Reading a nanobody interface on endoribonuclease L-PSP

A histidine, the only one at the site, stood on a loop of the target, offering a ring that could both form hydrogen bonds and lie against other side chains. The rest of the site consisted mainly of helices and the start of the chain. The target was endoribonuclease L-PSP from the Terrabacteria group, and the binder was a nanobody, numbered here sequentially rather than by an antibody scheme.

Target sequence: MVAELKSVGPYSLYRWAGDLLFISGQLPINPHTGLLEEGFKDQCARSLSNIQTILEGEGLTLNDIVKLTVLVDDLEDFNEVNEVFEEVFDQPYPSRSTFEAARLPKDALIEIEAIAIKS

Starting nanobody: EVQLAESGGGLVEPGGSLRLSCAASGRASSTYESGWGRQAPGKQRELVATIFRVGLATYVDSVKGRFTISRDNAKNTVYLQMNSLKPEDTAVYYCNADTRNYDRYLYNSWGQGTQVTVSS

Predicted starting complex, target first:
Amino acid sequence: MVAELKSVGPYSLYRWAGDLLFISGQLPINPHTGLLEEGFKDQCARSLSNIQTILEGEGLTLNDIVKLTVLVDDLEDFNEVNEVFEEVFDQPYPSRSTFEAARLPKDALIEIEAIAIKS
Amino acid sequence: EVQLAESGGGLVEPGGSLRLSCAASGRASSTYESGWGRQAPGKQRELVATIFRVGLATYVDSVKGRFTISRDNAKNTVYLQMNSLKPEDTAVYYCNADTRNYDRYLYNSWGQGTQVTVSS
């Protein structure tokens, strides 16, 4: 099976500004099924994996991320975000904002946007 | 193109262990999503373990604590260590893996399967 990450509306999937790469918020949609992953941990892993796919397409890695914004449907999942990120990222960690949204697109449990830097 | 070859299936008594292997050939990148699915007779295939591109492993509830997925990038091989096997684990186990053929294109393939039978 072949799939491609694409924007689904009037926004870019990502944009360069000088050496900074701004990546649109990634919903935890499996690109092969078009469906959200089930459960918070799988959704968190999927959003990060979609970000990683975008980064690799531009010759970057997760280590190039300098800022993450994490939108959750319920802040009770805050500690699980920390657990996943601790496993996924090497130090130094990206800077981060995490907050609860009243509702995410497609009723997702999490959405993650990123800013990376080309070095 | 990635080709997947499963091995390690067999007949085992309840409580026993097996380690499944999935060797990938033709892979260009060491970071990829992979997983194991299983299909019991008369049932739909279900994913039971996933290792995401970011390296995080997740499991369905029925196998948590008993099964472990791991990846050896040097050998281009993904493993499923199955412990404390039960008769309900009897199924054909299929390896699944993502690959990249070009920027942002994700190719996903299933292997041919290996039979696991846990005697009742």

Every structure and every effect on binding below came from computation, not experiment. Each round changed the template, meaning the best design so far, and was compared with it.

In round 1, with binder Tyr107 changed to Phe, the predicted bond with the target was weaker than in the template. This CDR3 tyrosine had rested against target Val2. Phenylalanine kept the ring and lacked only the hydroxyl, yet the variant could not be placed reliably on the target. The old contact did not explain the loss.

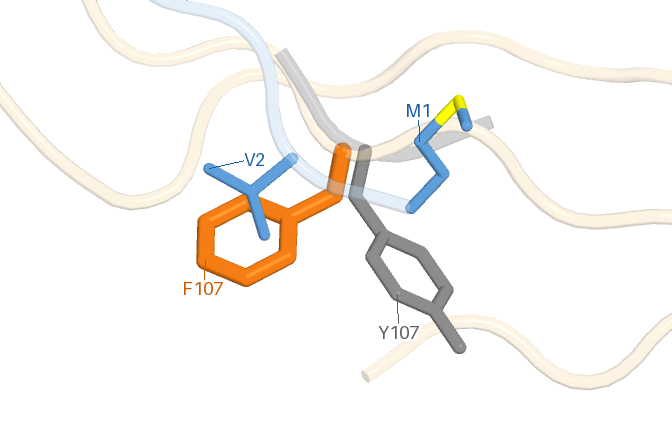
Tyr107 to Phe near target Met1 and Val2, with the old side chain gray, the new one orange and target residues blue. In every panel, a dashed line is a polar contact in that particular model; the text counts only contacts that most of the models share.

In round 2, Tyr107 to His gave a large loss of predicted affinity, again without a trustworthy arrangement of the complex. A smaller, more polar ring may have been a poorer neighbor for target Val2, though polarity could not account for the phenylalanine result. Tyrosine stayed.

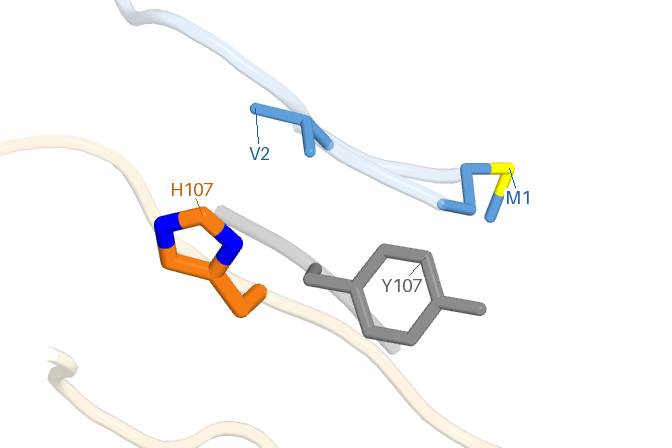
Tyr107 to His beside target Met1 and Val2.

In round 3, Leu56 to Phe together with Asp103 to Glu sharply lowered predicted affinity, and the binder's position became uncertain. Binder Leu56, in CDR2, had nestled among target Lys41, Ala45, Val84 and Glu87, while Asp103, in CDR3, only grazed target Gly57. A rigid ring might have crowded those helices, but the two effects could not be separated.

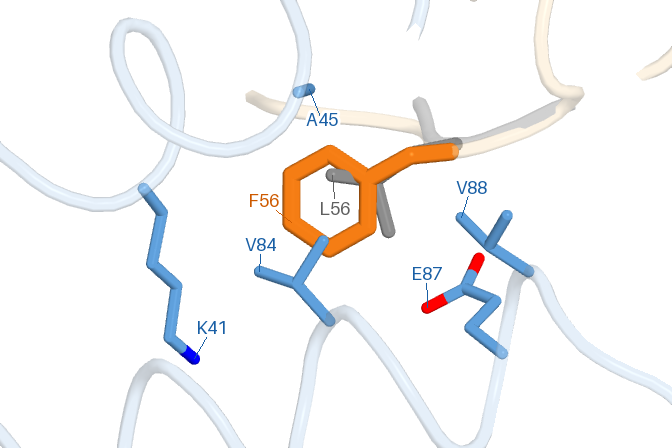
Leu56 to Phe among target Lys41, Ala45, Val84, Glu87 and Val88.

Round 4, Arg104 to Asn, was worth a look because it impaired predicted binding. The CDR3 arginine had only brushed target Ala3, Glu4, Leu5, Leu13, Tyr14 and Thr53. The shorter, neutral asparagine gave no dependable model of the complex, and such faint contacts offered little explanation.

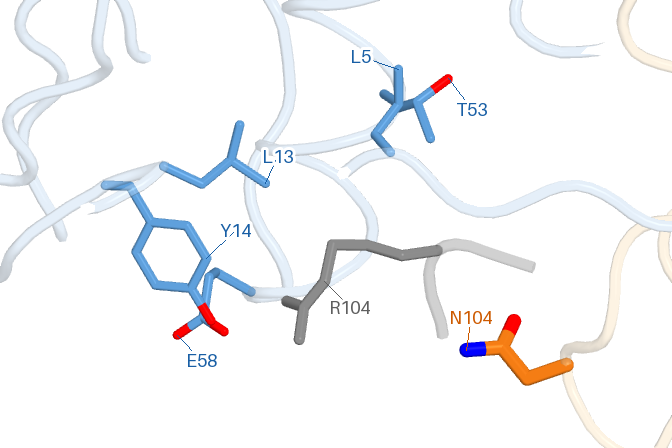
Arg104 to Asn, laid onto the template's pose, near target Leu5, Leu13, Tyr14, Thr53 and Glu58.

Round 5 combined Thr31 to Lys with Arg104 to Tyr, and the computed verdict was a greatly impaired binder. Binder Thr31, in CDR1, had made no lasting contact, and Arg104 only light ones. With no reliable placement to inspect, neither the added charge nor the bulky ring could be singled out.

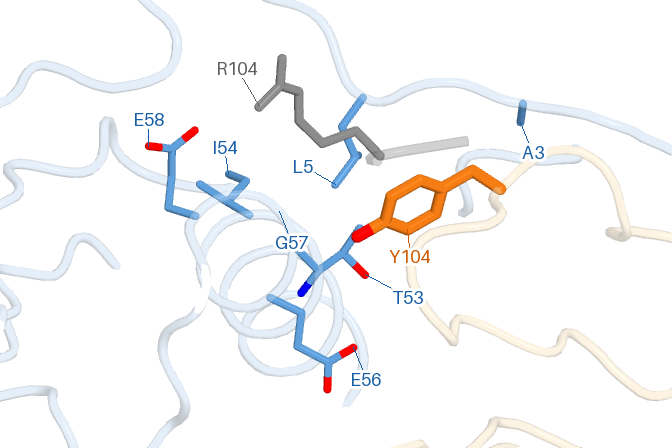
Arg104 to Tyr, laid onto the template's pose, near target Ala3, Leu5, Thr53 and Glu56.

With Asp98 to Gly in round 6, the modelled association seemed to deteriorate badly, leaving no convincing complex. This CDR3 aspartate had leaned on target His32, the loop histidine, and hydrogen bonded to it. Glycine removed the acceptor and made the backbone more flexible, and either could have mattered. The starting design remained the template.

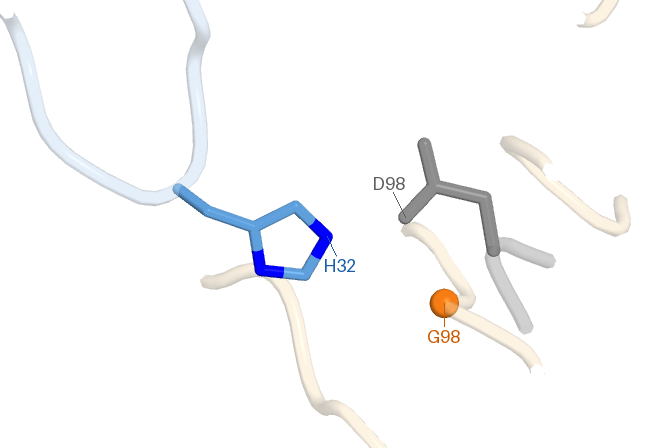
Asp98 to Gly opposite target His32.

In round 7, the Asn108 to Leu variant had a stronger predicted bond with the target than the template did. The CDR3 asparagine had touched target His32 and formed a main-chain hydrogen bond with target Met1. Leucine kept both and also lay against Met1, probably because a nonpolar side chain suited the greasy methionine. Elsewhere, binder Arg53 settled against target Gln52. This variant became the template.

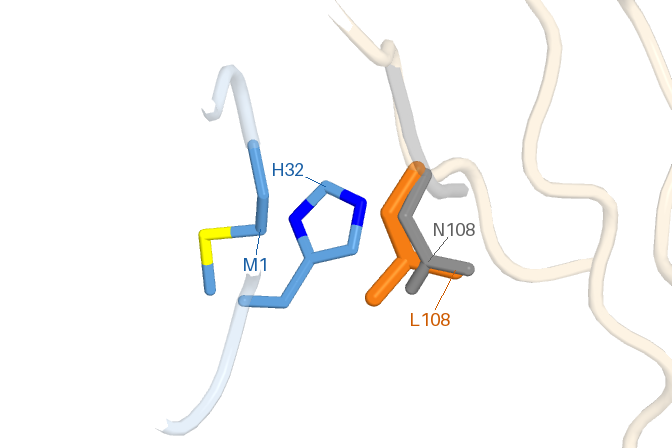
Asn108 to Leu beside target Met1 and His32.

In round 8, Leu108 to Met brought a loss of predicted affinity. Methionine preserved the main-chain bond and the contact with target His32, but no longer nestled against target Met1. Being hydrophobic was apparently not enough, and leucine's branched shape seemed to fit better.

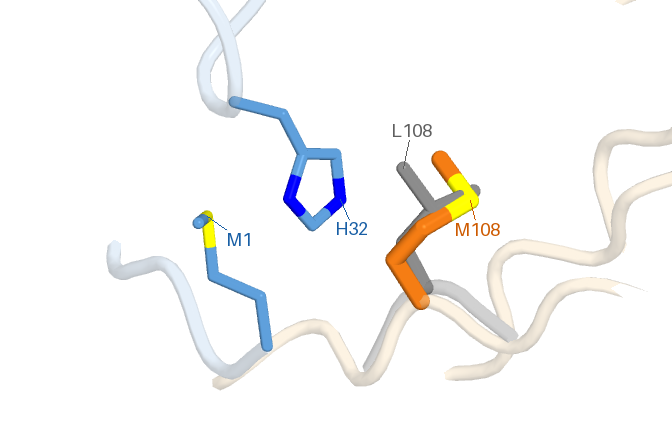
Leu108 to Met beside target Met1 and His32.

In round 9, measured against the template, Leu106 to Thr lowered computed affinity. The CDR3 leucine had rested on target Pro31 and Thr53 while its backbone paired with that of target Ala3. Threonine retained the pairing and gained a hydrogen bond to target His32, but gave up both packing contacts. The new polar bond apparently did not repay the lost nonpolar surface.

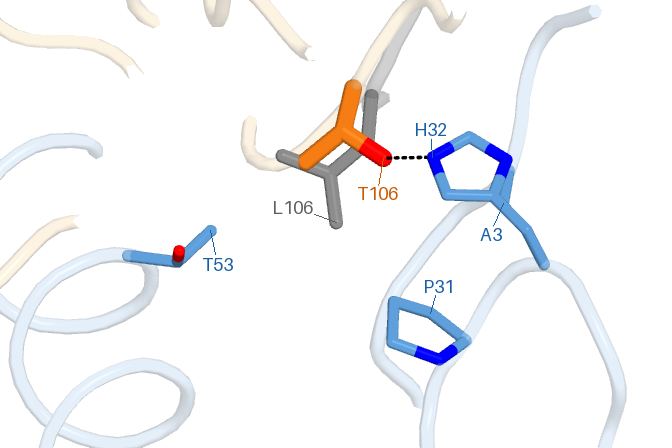
Leu106 to Thr among target Ala3, Pro31, His32 and Thr53.

Round 10, Gly55 to Pro, deserved attention because it severely impaired predicted binding and left the docking unresolved. The glycine had scarcely reached target Glu87, but it lay between binder Val54 and Leu56, both pressed against the helices. Proline restricts the backbone, so it may have distorted the CDR2 turn that presented them.

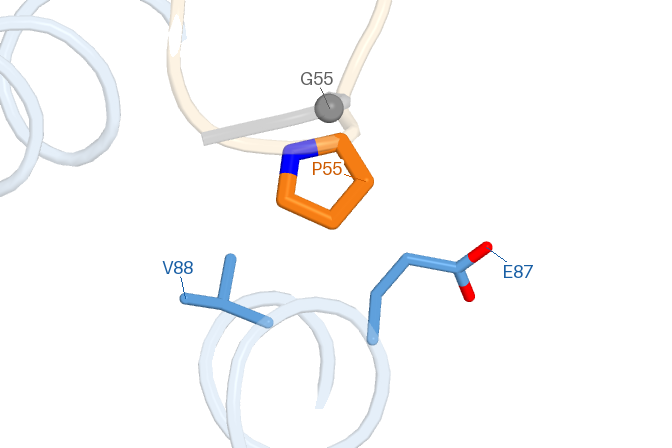
Gly55 to Pro near target Glu87 and Val88.

Round 11 changed Thr31 to Ser, and the prediction was a much poorer binder with no settled position on the target. In this template the threonine just skimmed target Gln52. Serine kept the hydroxyl and lacked only a methyl group, so the contacts did not explain an effect this large.

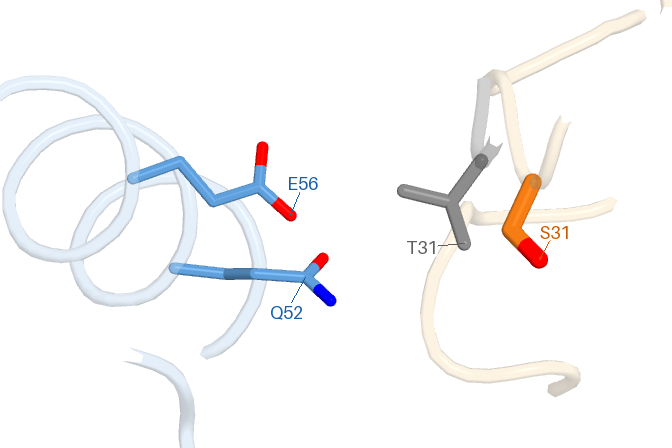
Thr31 to Ser near target Gln52 and Glu56.

With Leu108 to Ser in round 12, the computed association seemed to worsen greatly, and no credible complex emerged. A small polar side chain presumably could not cover target Met1 and His32 as leucine had. That reading agreed with the asparagine and methionine results, and leucine stayed.

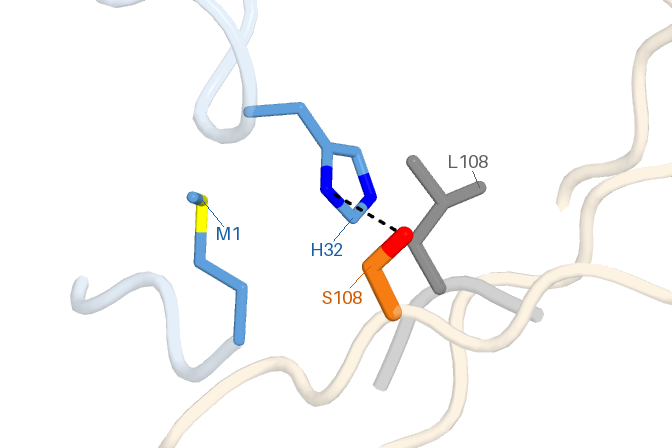
Leu108 to Ser beside target Met1 and His32.

In round 13, the Tyr105 to Ser variant was predicted to hold the target more weakly than the template. The CDR3 ring had lain across target Val2 and Glu4, whereas serine only brushed Val2 and Ala3. Binder Arg104 gained a salt bridge with target Glu58, but that apparently could not replace a broad side chain covering the strand.

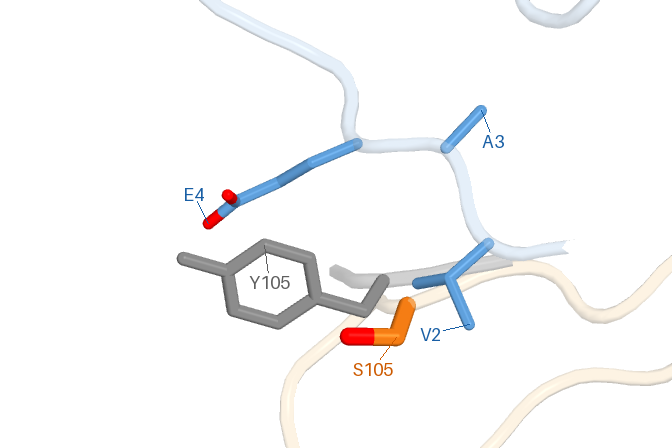
Tyr105 to Ser over target Val2, Ala3 and Glu4.

In round 14, Leu56 to Ala with Asp98 to Asn produced a steep loss of predicted affinity and no reliable placement. Alanine shortened the side chain that had reached target Lys41, Ala45, Val84 and Glu87, while asparagine removed the charge facing target His32. Either change, or both, could have been responsible.

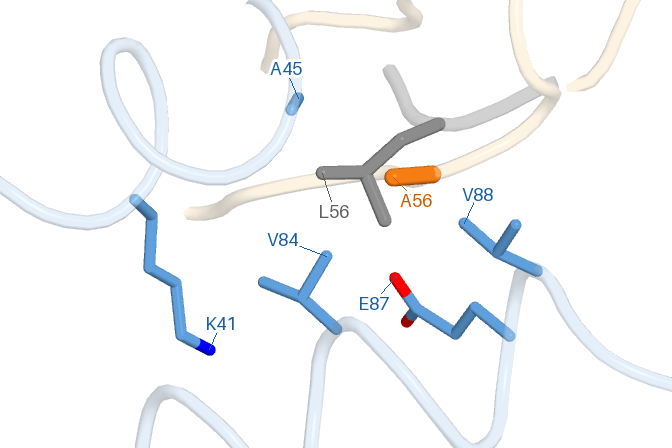
Leu56 to Ala among target Lys41, Ala45, Val84, Glu87 and Val88.

In round 15, Arg104 to Asn, now on the template carrying Leu108, raised predicted affinity. Here the arginine had lain against target Leu13 and Tyr14, hydrogen bonding to Tyr14 and to the backbone of Leu5. Asparagine merely grazed target Glu4, so the contacts did not explain the gain. The same change had lost in round 4, which suggested that its effect depended on the surrounding design. It was carried forward.

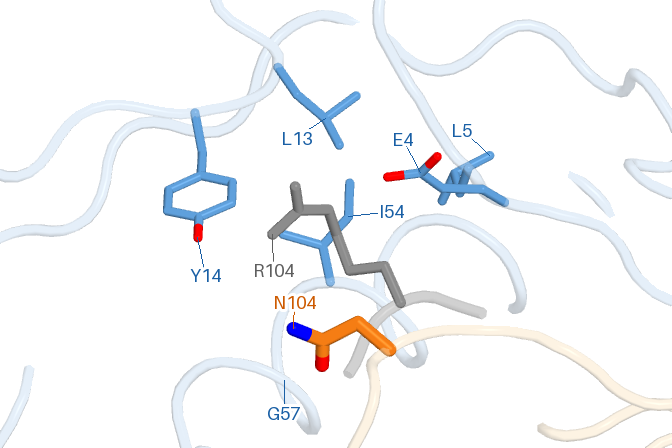
Arg104 to Asn near target Glu4, Leu5, Leu13 and Tyr14.

Round 16, Asn101 to Asp, was instructive because it left predicted binding about where it was. Neither side chain at this CDR3 position made a persistent contact, so the added charge probably had little to interact with. The template kept asparagine.

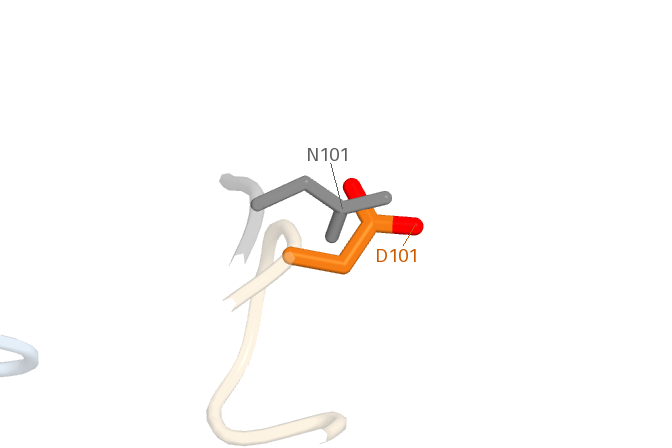
Asn101 to Asp, with no target residue close enough to be drawn.

Round 17 paired Val54 to Phe with Arg100 to Val, and the computed verdict was an improved binder. Binder Val54 had sat among target Leu48, Ser49, Gln52, Leu62 and Val88, with a hydrogen bond to Gln52 involving the backbone. Phenylalanine gave up Gln52 but reached Ala45, plausibly filling this largely nonpolar patch more fully. In CDR3, Arg100 no longer had its original salt bridge to target Glu56 and simply touched Thr53, as valine did too.

Nearby, binder Arg53 gained hydrogen bonds to target Gln52 and the Ser49 backbone. Binder Phe52 gained contact with target Ser49 while leaving Glu37 and Asp42, and binder Thr31 lost a hydrogen bond to target Glu56. Neither change could be credited alone, and both entered the template.

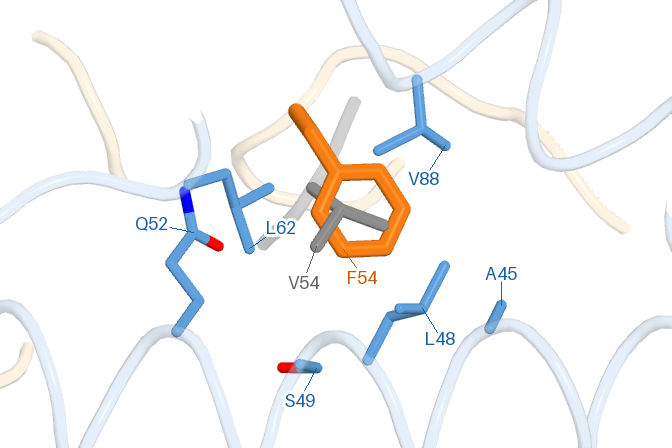
Val54 to Phe among target Ala45, Leu48, Ser49, Gln52, Leu62 and Val88.

With Leu56 to Thr and Leu106 to Phe in round 18, the modelled association seemed to deteriorate sharply. Binder Leu56 had rested on target Lys41 and Glu87, and Leu106 had touched Pro31 and paired with the Ala3 backbone. The nanobody shifted, and neither new residue held a stable contact. Threonine may have been too short or phenylalanine too bulky, but neither change was tried alone.

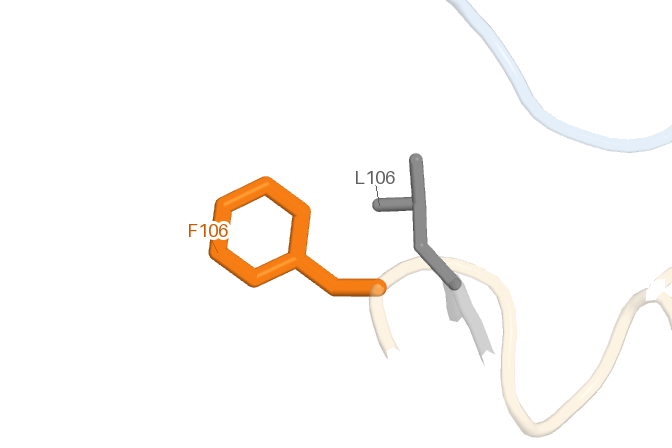
Leu106 to Phe, with the old binder laid onto the new pose and no target residue close enough to be drawn.

The best design was therefore the one from round 17, carrying Val54 to Phe, Arg100 to Val, Arg104 to Asn and Asn108 to Leu. It had a confidently modelled interface and was predicted to bind far better than the starting nanobody.

Final nanobody: EVQLAESGGGLVEPGGSLRLSCAASGRASSTYESGWGRQAPGKQRELVATIFRFGLATYVDSVKGRFTISRDNAKNTVYLQMNSLKPEDTAVYYCNADTVNYDNYLYLSWGQGTQVTVSS

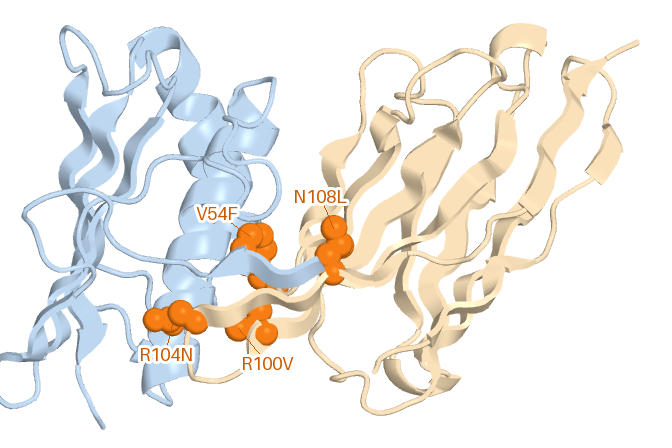
The whole final complex, with the target pale blue, the binder pale orange and side chains that differ from the start as orange spheres.

Along the start of the target chain, the predictions favored a CDR3 that paired backbone to backbone, with binder Asn104, Leu106 and Leu108 meeting target Leu5, Ala3 and Met1. They favored tyrosines at binder positions 105 and 107 over target Val2, leucine at 106 against Pro31, leucine at 108 against Met1 and His32, and aspartate at 98 bonding to His32.

On the target's helices, the preferred model placed nonpolar CDR2 side chains: Phe52 against Ala45, Arg46 and Ser49, Phe54 in the patch around Leu48, Leu62 and Val88, and Leu56 against Lys41 and Glu87. Evidence for the latter two came only from paired changes. Binder Glu33 and Arg53 formed salt bridges with target Arg46 and Glu56, and binder Thr58 hydrogen bonded to target Asp42, though these residues were never varied.

The predictions argued against small polar side chains at binder positions 105, 106 and 108, proline at 55 and glycine at 98. Even conservative replacements of Thr31 and Tyr107 were disfavored, and asparagine at 104 was favored only once Leu108 was present.